Researcher: A proline in a helix of the target, a DUF4158 domain-containing protein, lies against a tryptophan of our 85-residue minibinder.

The target sequence is: MRQEWSPEELLANWTLVGGDWDLVANKSGTTRLGFSLLLKFFELEGRFPDVLEEVPPAAVEYVADLVKVPATDFTKYTLVGRTAEYHRKQIREALGFRPSTVADEKALAE

The starting binder is: SRRRRERRRRARERLWRRILELAGLYETDRAAFERELEEVAREVERSEFPLVREAFRRFKREVDRLPADEVIERLGALMKIALAQ

The two are predicted to dock like this:
């Protein structure tokens, strides 16, 4: 992930819009912040970060202010574990990964 | 130059990460917080960033007399000051 982000680029690339807010509606504090950052990171990179340090500090501060969660809560989010796995699943599903249809699965099986 | 701007950006981001680490330690290991506070204070003092140096000095003088939620709030403010340099 590139590390330098102008204010215009933060606005364009790291803002929660539309249905994103539905995804975070039931999340708070650390999980709201961590989920939002993973969502936007995934939109930009097509993958999740391997370590939290890949998320640019400017993006952490921008999103933290946007979702009204202190940036200090970011230290509590972990990429390992059931919560992060669930967040990654939700993000993939929301961003255009669709479950295979039965027809698609039959065709791939030949 | 571009190389100088990149070094300044990395330096700001390093301070941001160091202060974030302090916030984590404050909530999980106060003995480690006390030790790391001294190390981070030295890093901040050696930095080229006068606003965060001044703000960090004030924080360090007051931290023992602040309630926990105010300590975390002040650390978050220091993170923003560091990144704005």
């Amino acid at each position: 992930m590139r590390q330098e982000w102008s204010p215009e680029e933060l606005l364009a690339n790291w803002t929660l819009v539309g249905g994103d807010w539905d995804l975070v509606a039931n999340k708070s504090g650390t999980t709201r912040l961590g989920f939002s950052l993973l969502l936007k990171f995934f939109e930009l990179e097509g993958r999740f970060p391997d370590v939290l340090e890949e998320v640019p500090p400017a993006a952490v501060e921008y999103v933290a202010d946007l979702v009204k969660v202190p940036a200090t809560d970011f230290t509590k989010y972990t990429l390992v574990g059931r919560t992060a796995e669930y967040h990654r699943k939700q993000i993939r599903e929301a961003l255009g990964f669709r479950p295979s249809t039965v027809a698609d699965e039959k065709a791939l099986a030949e | 130059s571009r190389r100088r701007r990149e070094r300044r950006r990395r330096a700001r981001e390093r301070l941001w990460r160091r202060i974030l680490e302090l916030a984590g330690l404050y909530e999980t290991d106060r003995a480690a917080f006390e030790r790391e506070l001294e190390e981070v204070a030295r890093e901040v003092e050696r930095s080229e960033f006068p606003l965060v140096r001044e703000a960090f000095r004030r924080f360090k003088r007051e931290v023992d007399r602040l309630p926990a939620d105010e300590v975390i709030e002040r650390l978050g403010a220091l993170m923003k000051i560091a990144l704005a340099q």

How do they meet?

Modeller: The structures and changes in binding here are all computed, and none is measured. The binder uses its first and fourth helices. Its Glu13, Trp16, Arg17 and Leu83 gather around target Pro57, while its Leu20, Ala23 and Ile72 meet target Thr72. Salt bridges link binder Lys80 to target Glu61 and Asp65, and binder Glu27 to target Lys76. Each step is compared with the working design, the best so far.

Researcher: What does R9Q/L20E, in the first helix, do?

Modeller: It is predicted to be very damaging. Binder Arg9 lay against target Gln3, and Leu20 against target Thr72 and Thr75, but the variant cannot be placed reliably. Burying a charge where leucine sat is a plausible cause, though the swaps are not separated. The starting design stays.

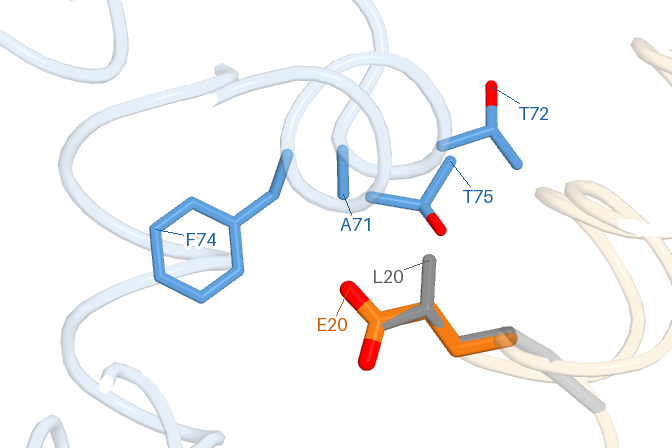
L20E laid onto the earlier design's pose near target Ala71, Thr72, Phe74 and Thr75, with the old side chain gray, the new one orange and target residues blue. Only one of the repeated predictions is pictured each time, with dashes for its possible hydrogen bonds; only those that persist from model to model count as bonds in the text.

Researcher: And E21R, in the same helix?

Modeller: The binder is more likely to bind, by the model, and this becomes the working design. Neither side chain holds a steady contact with the target, so contacts do not explain the gain. Trading a negative charge for a positive one might suit the acidic surface nearby.

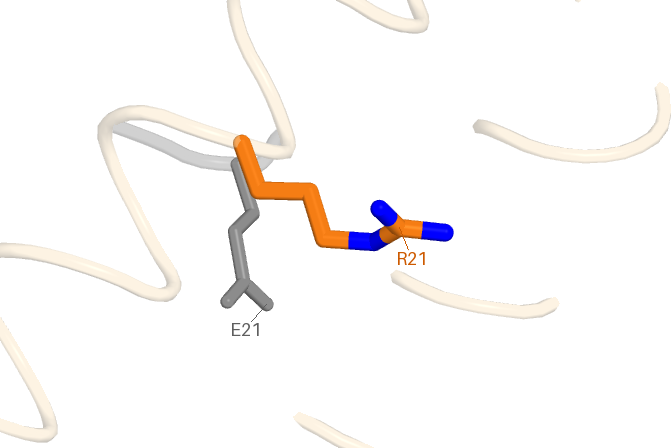
E21R, with no target residue close enough to draw.

Researcher: What about E6Q, near the start of that helix?

Modeller: It is predicted to be tolerated, with no real change, and is not kept. Binder Glu6 sits near the like charge of target Glu4, which glutamine only grazes. Any repulsion there seems to cost little.

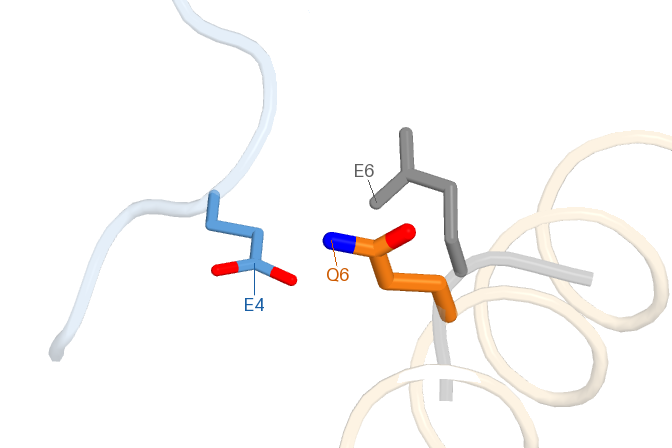
E6Q beside target Glu4.

Researcher: One turn along, how does R9F fare?

Modeller: By the model, it is about as likely to bind, so Arg9 stays. Phenylalanine rests against target Gln3 and Glu4, as arginine does in the working design, and binder Arg17 gains a hydrogen bond to target Gln3. A positive charge appears dispensable at position 9.

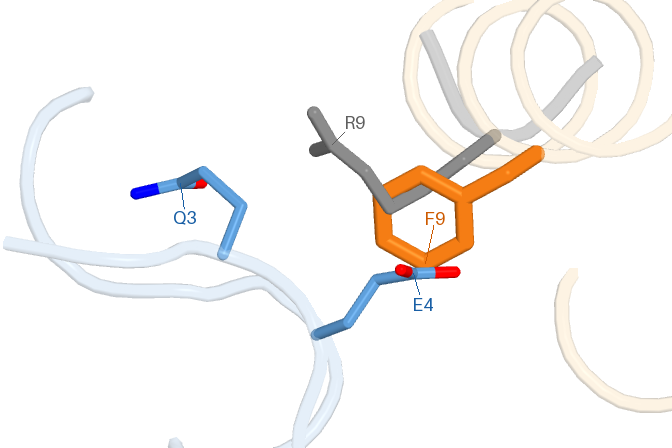
R9F with target Gln3 and Glu4.

Researcher: What happens with W16N, in the middle of the first helix?

Modeller: Binding becomes far less likely, by the model, and the swap is dropped. Trp16 covers target Pro57, Val60 and Glu61 and hydrogen-bonds to that glutamate. With asparagine, no dependable binding arrangement emerges. A small amide can donate a hydrogen bond, but presumably cannot replace the broad face of the indole.

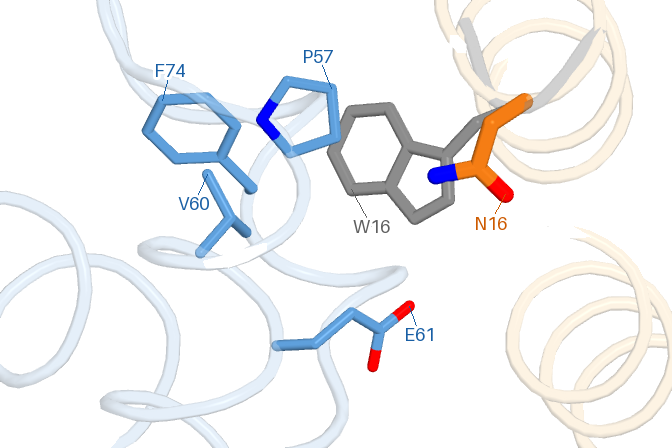
W16N laid onto the earlier pose, with target Pro57, Val60, Glu61 and Phe74.

Researcher: And R9N?

Modeller: That swap is predicted to be damaging and is left behind. Asparagine hydrogen-bonds to target Glu4, and binder Arg17 to target Gln3, but Arg9's packing against both residues goes. Since phenylalanine was tolerated, side-chain surface may matter more here than an added hydrogen bond.

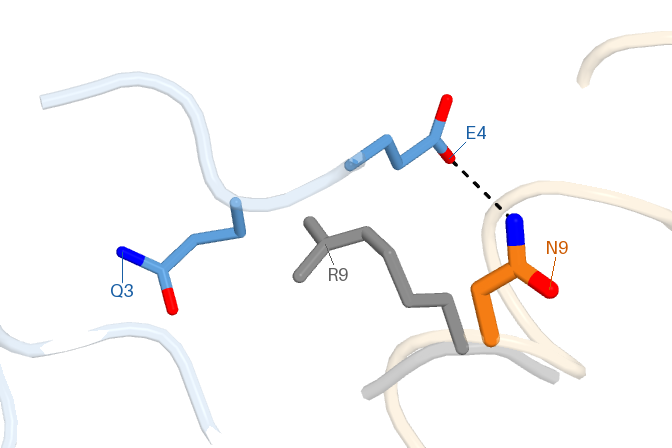
R9N near target Gln3 and Glu4.

Researcher: What does A23L do, later in the first helix?

Modeller: It leaves the design much less likely to bind, by the model, so Ala23 remains. The alanine's methyl group sits against target Thr72, whereas the leucine variant has no trustworthy placement. Leucine is probably too bulky for such a close approach.

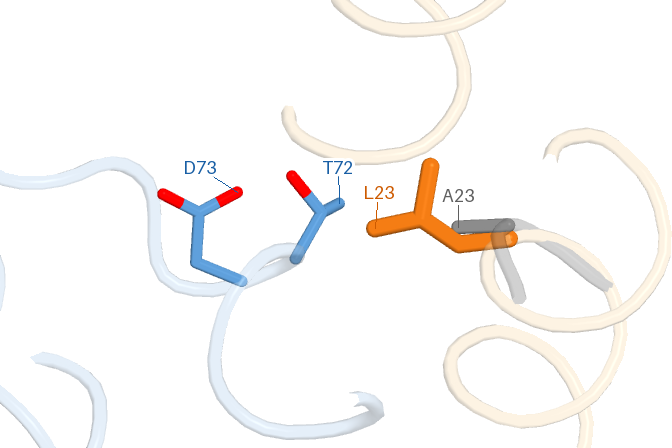
A23L superimposed on the earlier pose beside target Thr72 and Asp73.

Researcher: How about the charge reversal E13R, also in that helix?

Modeller: It is predicted to be severely damaging and is discarded. Binder Glu13 leans on target Pro57, and with arginine the complex becomes uncertain. The longer side chain may crowd the site or repel the binder's neighbouring arginines. Added positive charge evidently does not help everywhere.

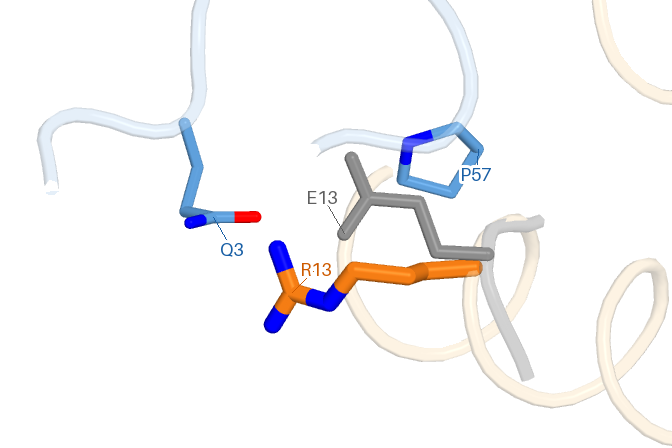
E13R laid onto the earlier pose near target Gln3 and Pro57.

Researcher: In the fourth helix, what comes of L75K?

Modeller: The variant is far less likely to bind, by the model, and Leu75 stays. The leucine only brushes target Thr72, yet lysine leaves no convincing docked structure. So slight a contact hardly explains the loss. Leucine may support the binder's own helical packing, or a charge may be costly so near the interface.

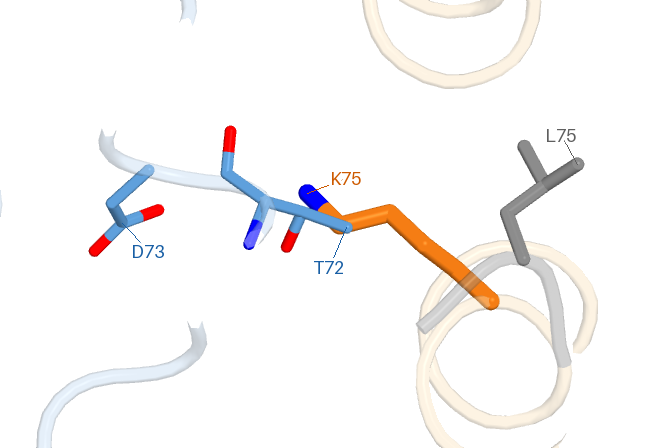
L75K on the earlier pose, with target Thr72 and Asp73.

Researcher: And M79Q/L83A, further along that helix?

Modeller: Together they are predicted to be highly damaging, and neither is kept. Binder Met79 touches target Ala71, and Leu83 lies across target Pro57 and Glu61. With one made polar and the other shortened, the binder's position is unresolved. Lost hydrophobic contact is a likely reason, but either swap could be responsible.

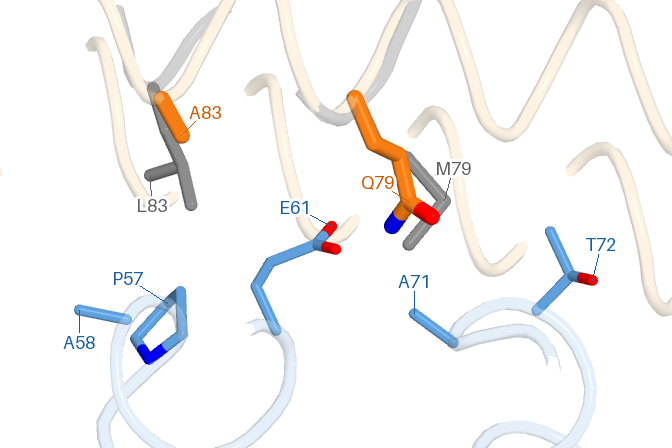
M79Q/L83A laid onto the earlier pose, with target Pro57, Ala58, Glu61, Ala71 and Thr72.

Researcher: What about R9L/K80R, one swap in each contacting helix?

Modeller: This pair is less likely to bind, by the model, and is set aside. Leu9 keeps contact with target Glu4 but loses Gln3. Lys80's salt bridges to target Glu61 and Asp65 give way to a faint touch between Arg80 and Glu61. That suggests the position of the charge matters, although the swap at 9 may share the blame.

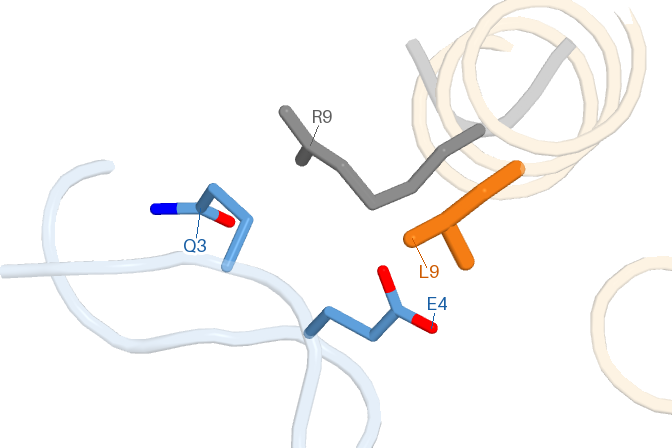
R9L beside target Gln3 and Glu4.

Researcher: And K80A alone?

Modeller: It is predicted to be very damaging, so Lys80 is retained. Alanine cannot form the salt bridges to target Glu61 and Asp65, and the variant finds no reliable seat. This swap isolates the position, and suggests that pairing with the acidic patch helps anchor the fourth helix.

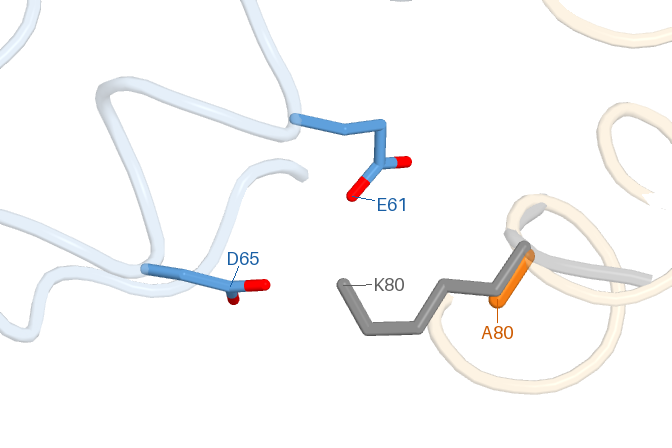
K80A superimposed on the earlier pose near target Glu61 and Asp65.

Researcher: How does E13D/I72T, in the first and fourth helices, turn out?

Modeller: The step is predicted to be advantageous, and both swaps enter the working design. Asp13 still meets target Pro57, and the binder's new Thr72 meets the target's Thr72, as isoleucine did. Binder Arg17 gains a hydrogen bond to target Gln3, but that also appeared in steps without a gain. Aspartate keeps the charge and threonine the branched shape, each in a smaller side chain. The contacts offer no clear explanation, and neither swap can be credited alone.

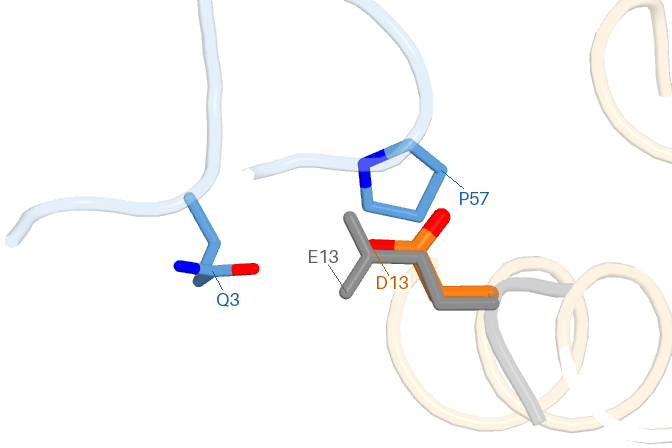
E13D with target Gln3 and Pro57.

Researcher: Back in the first helix, what does L20M/A23V do?

Modeller: It is predicted to be tolerated, with no clear gain, so the working design is unchanged. Met20 keeps leucine's contacts with target Thr72 and Thr75. Val23 reaches target Thr75 as well as Thr72, while binder Met79 loses target Ala71. This patch seems to accept modest changes among nonpolar side chains.

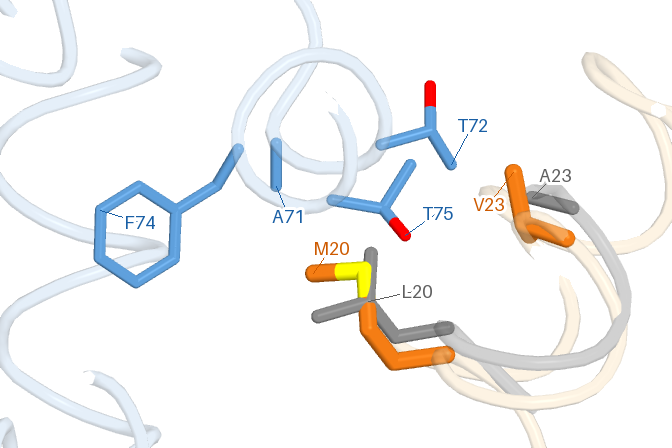
L20M/A23V near target Ala71, Thr72, Phe74 and Thr75.

Researcher: What about W16Y?

Modeller: By the model, binding is much less likely, and Trp16 stays. Tyrosine still contacts target Pro57 and Glu61 and keeps the hydrogen bond to Glu61, but no longer reaches Val60. An aromatic ring with a donor is apparently not enough, and the larger indole probably fills the site better.

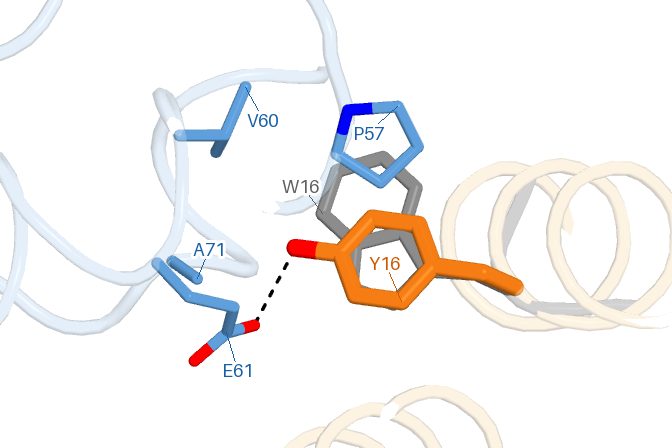
W16Y with target Pro57, Val60, Glu61 and Ala71.

Researcher: And R17Y, next door?

Modeller: This design is more likely to bind, by the model, and Tyr17 is carried forward. Arg17 lay against target Glu53 and Pro57, hydrogen-bonding to Gln3 and the backbone of Glu53. Tyrosine instead bonds to the backbone of target Leu52 and Val55, and nestles among Leu52, Glu53, Pro57 and Phe74. Binder Leu20 also gains contact with target Phe74. The rigid ring plausibly suits this largely nonpolar hollow, while its hydroxyl satisfies exposed backbone groups.

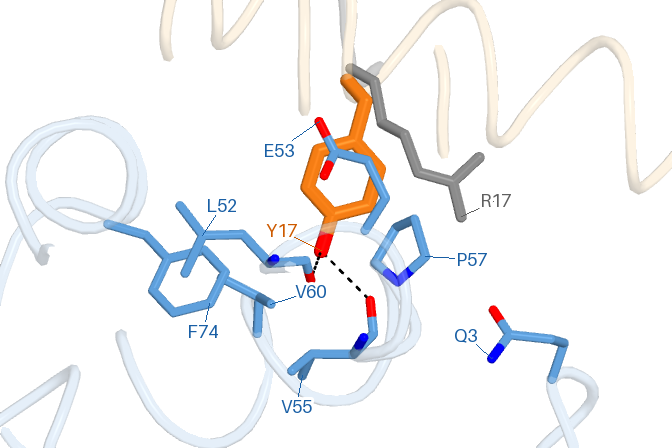
R17Y among target Gln3, Leu52, Glu53, Val55, Pro57, Val60 and Phe74.

Researcher: What comes of L20M/A23R?

Modeller: The pair is predicted to be strongly damaging and is not adopted. Met20 keeps the contacts with target Thr72, Phe74 and Thr75. Arg23 still touches target Thr72, adding a hydrogen bond to it and a salt bridge to Asp73, but approaches the positive charge of target Lys76. Binder Arg21 gains a salt bridge to target Glu53, while binder Thr72 loses target Thr72 and binder Lys80 loses its bridge to Asp65. Methionine was tolerated in an earlier pair, so suspicion falls on the bulky arginine, though it is not isolated. New polar contacts may not repay disturbing the existing fit.

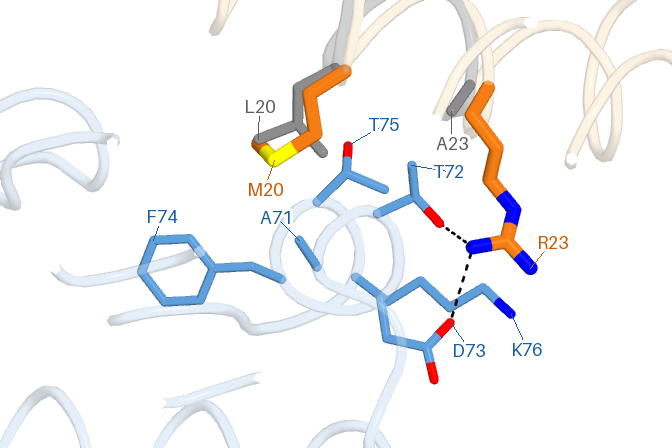
L20M/A23R with target Ala71, Thr72, Asp73, Phe74, Thr75 and Lys76.

Researcher: How does W16H fare?

Modeller: It is far less likely to bind, by the model, so tryptophan remains. Where Trp16 spanned target Pro57, Val60 and Glu61, histidine yields no well-defined complex. Its ring can donate a hydrogen bond but is smaller and more polar. As with asparagine and tyrosine, the indole's size and shape seem to be what is missing.

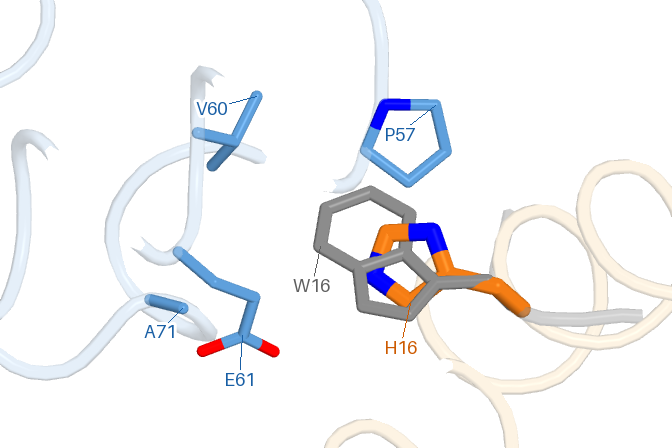
W16H laid onto the earlier pose near target Pro57, Val60, Glu61 and Ala71.

Researcher: Which design is best overall?

Modeller: The one carrying E13D/R17Y/E21R/I72T. By the model, it is far more likely to bind than the starting design, and its interface is predicted with confidence.

Its sequence is: SRRRRERRRRARDRLWYRILRLAGLYETDRAAFERELEEVAREVERSEFPLVREAFRRFKREVDRLPADEVTERLGALMKIALAQ

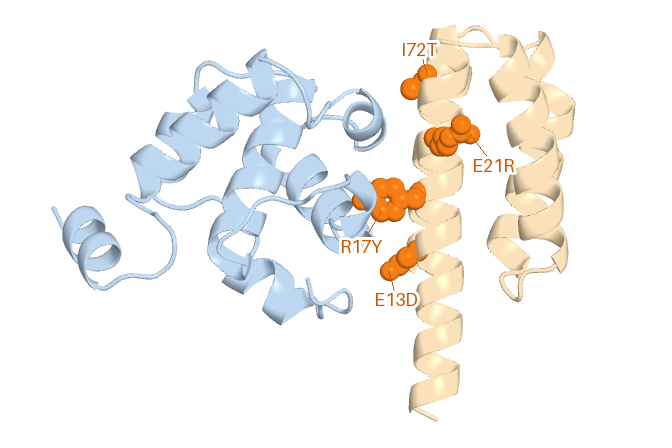
The whole final complex, with the target pale blue, the binder pale orange and the side chains that differ from the start as orange spheres.

Researcher: What does this target want from a binder?

Modeller: The predictions favor aromatic side chains around target Pro57: tryptophan at binder position 16, reaching Val60 and bonding to Glu61, and tyrosine at 17, reaching Phe74 and bonding to the target's backbone. They favor lysine at 80 for target Glu61 and Asp65, and near target Thr72, a nonpolar residue at 20 and a small one at 23. Binder Leu75 is worth keeping, as are Met79 and Leu83, judged only as a pair. Arg21 helps without a steady contact, and binder Asp13 and Thr72 help when introduced together. Position 9 accepts arginine or phenylalanine. Binder Glu27 pairs with target Lys76, though no step tests it.

The predictions argue against smaller residues at 16, alanine at 80, leucine at 23, asparagine at 9, arginine at 13 and lysine at 75. Less certainly, because they came in pairs, they also disfavor glutamate at 20 and arginine at 23 or 80. Across this site, they tend to favor a close fit over polar contacts added at its expense.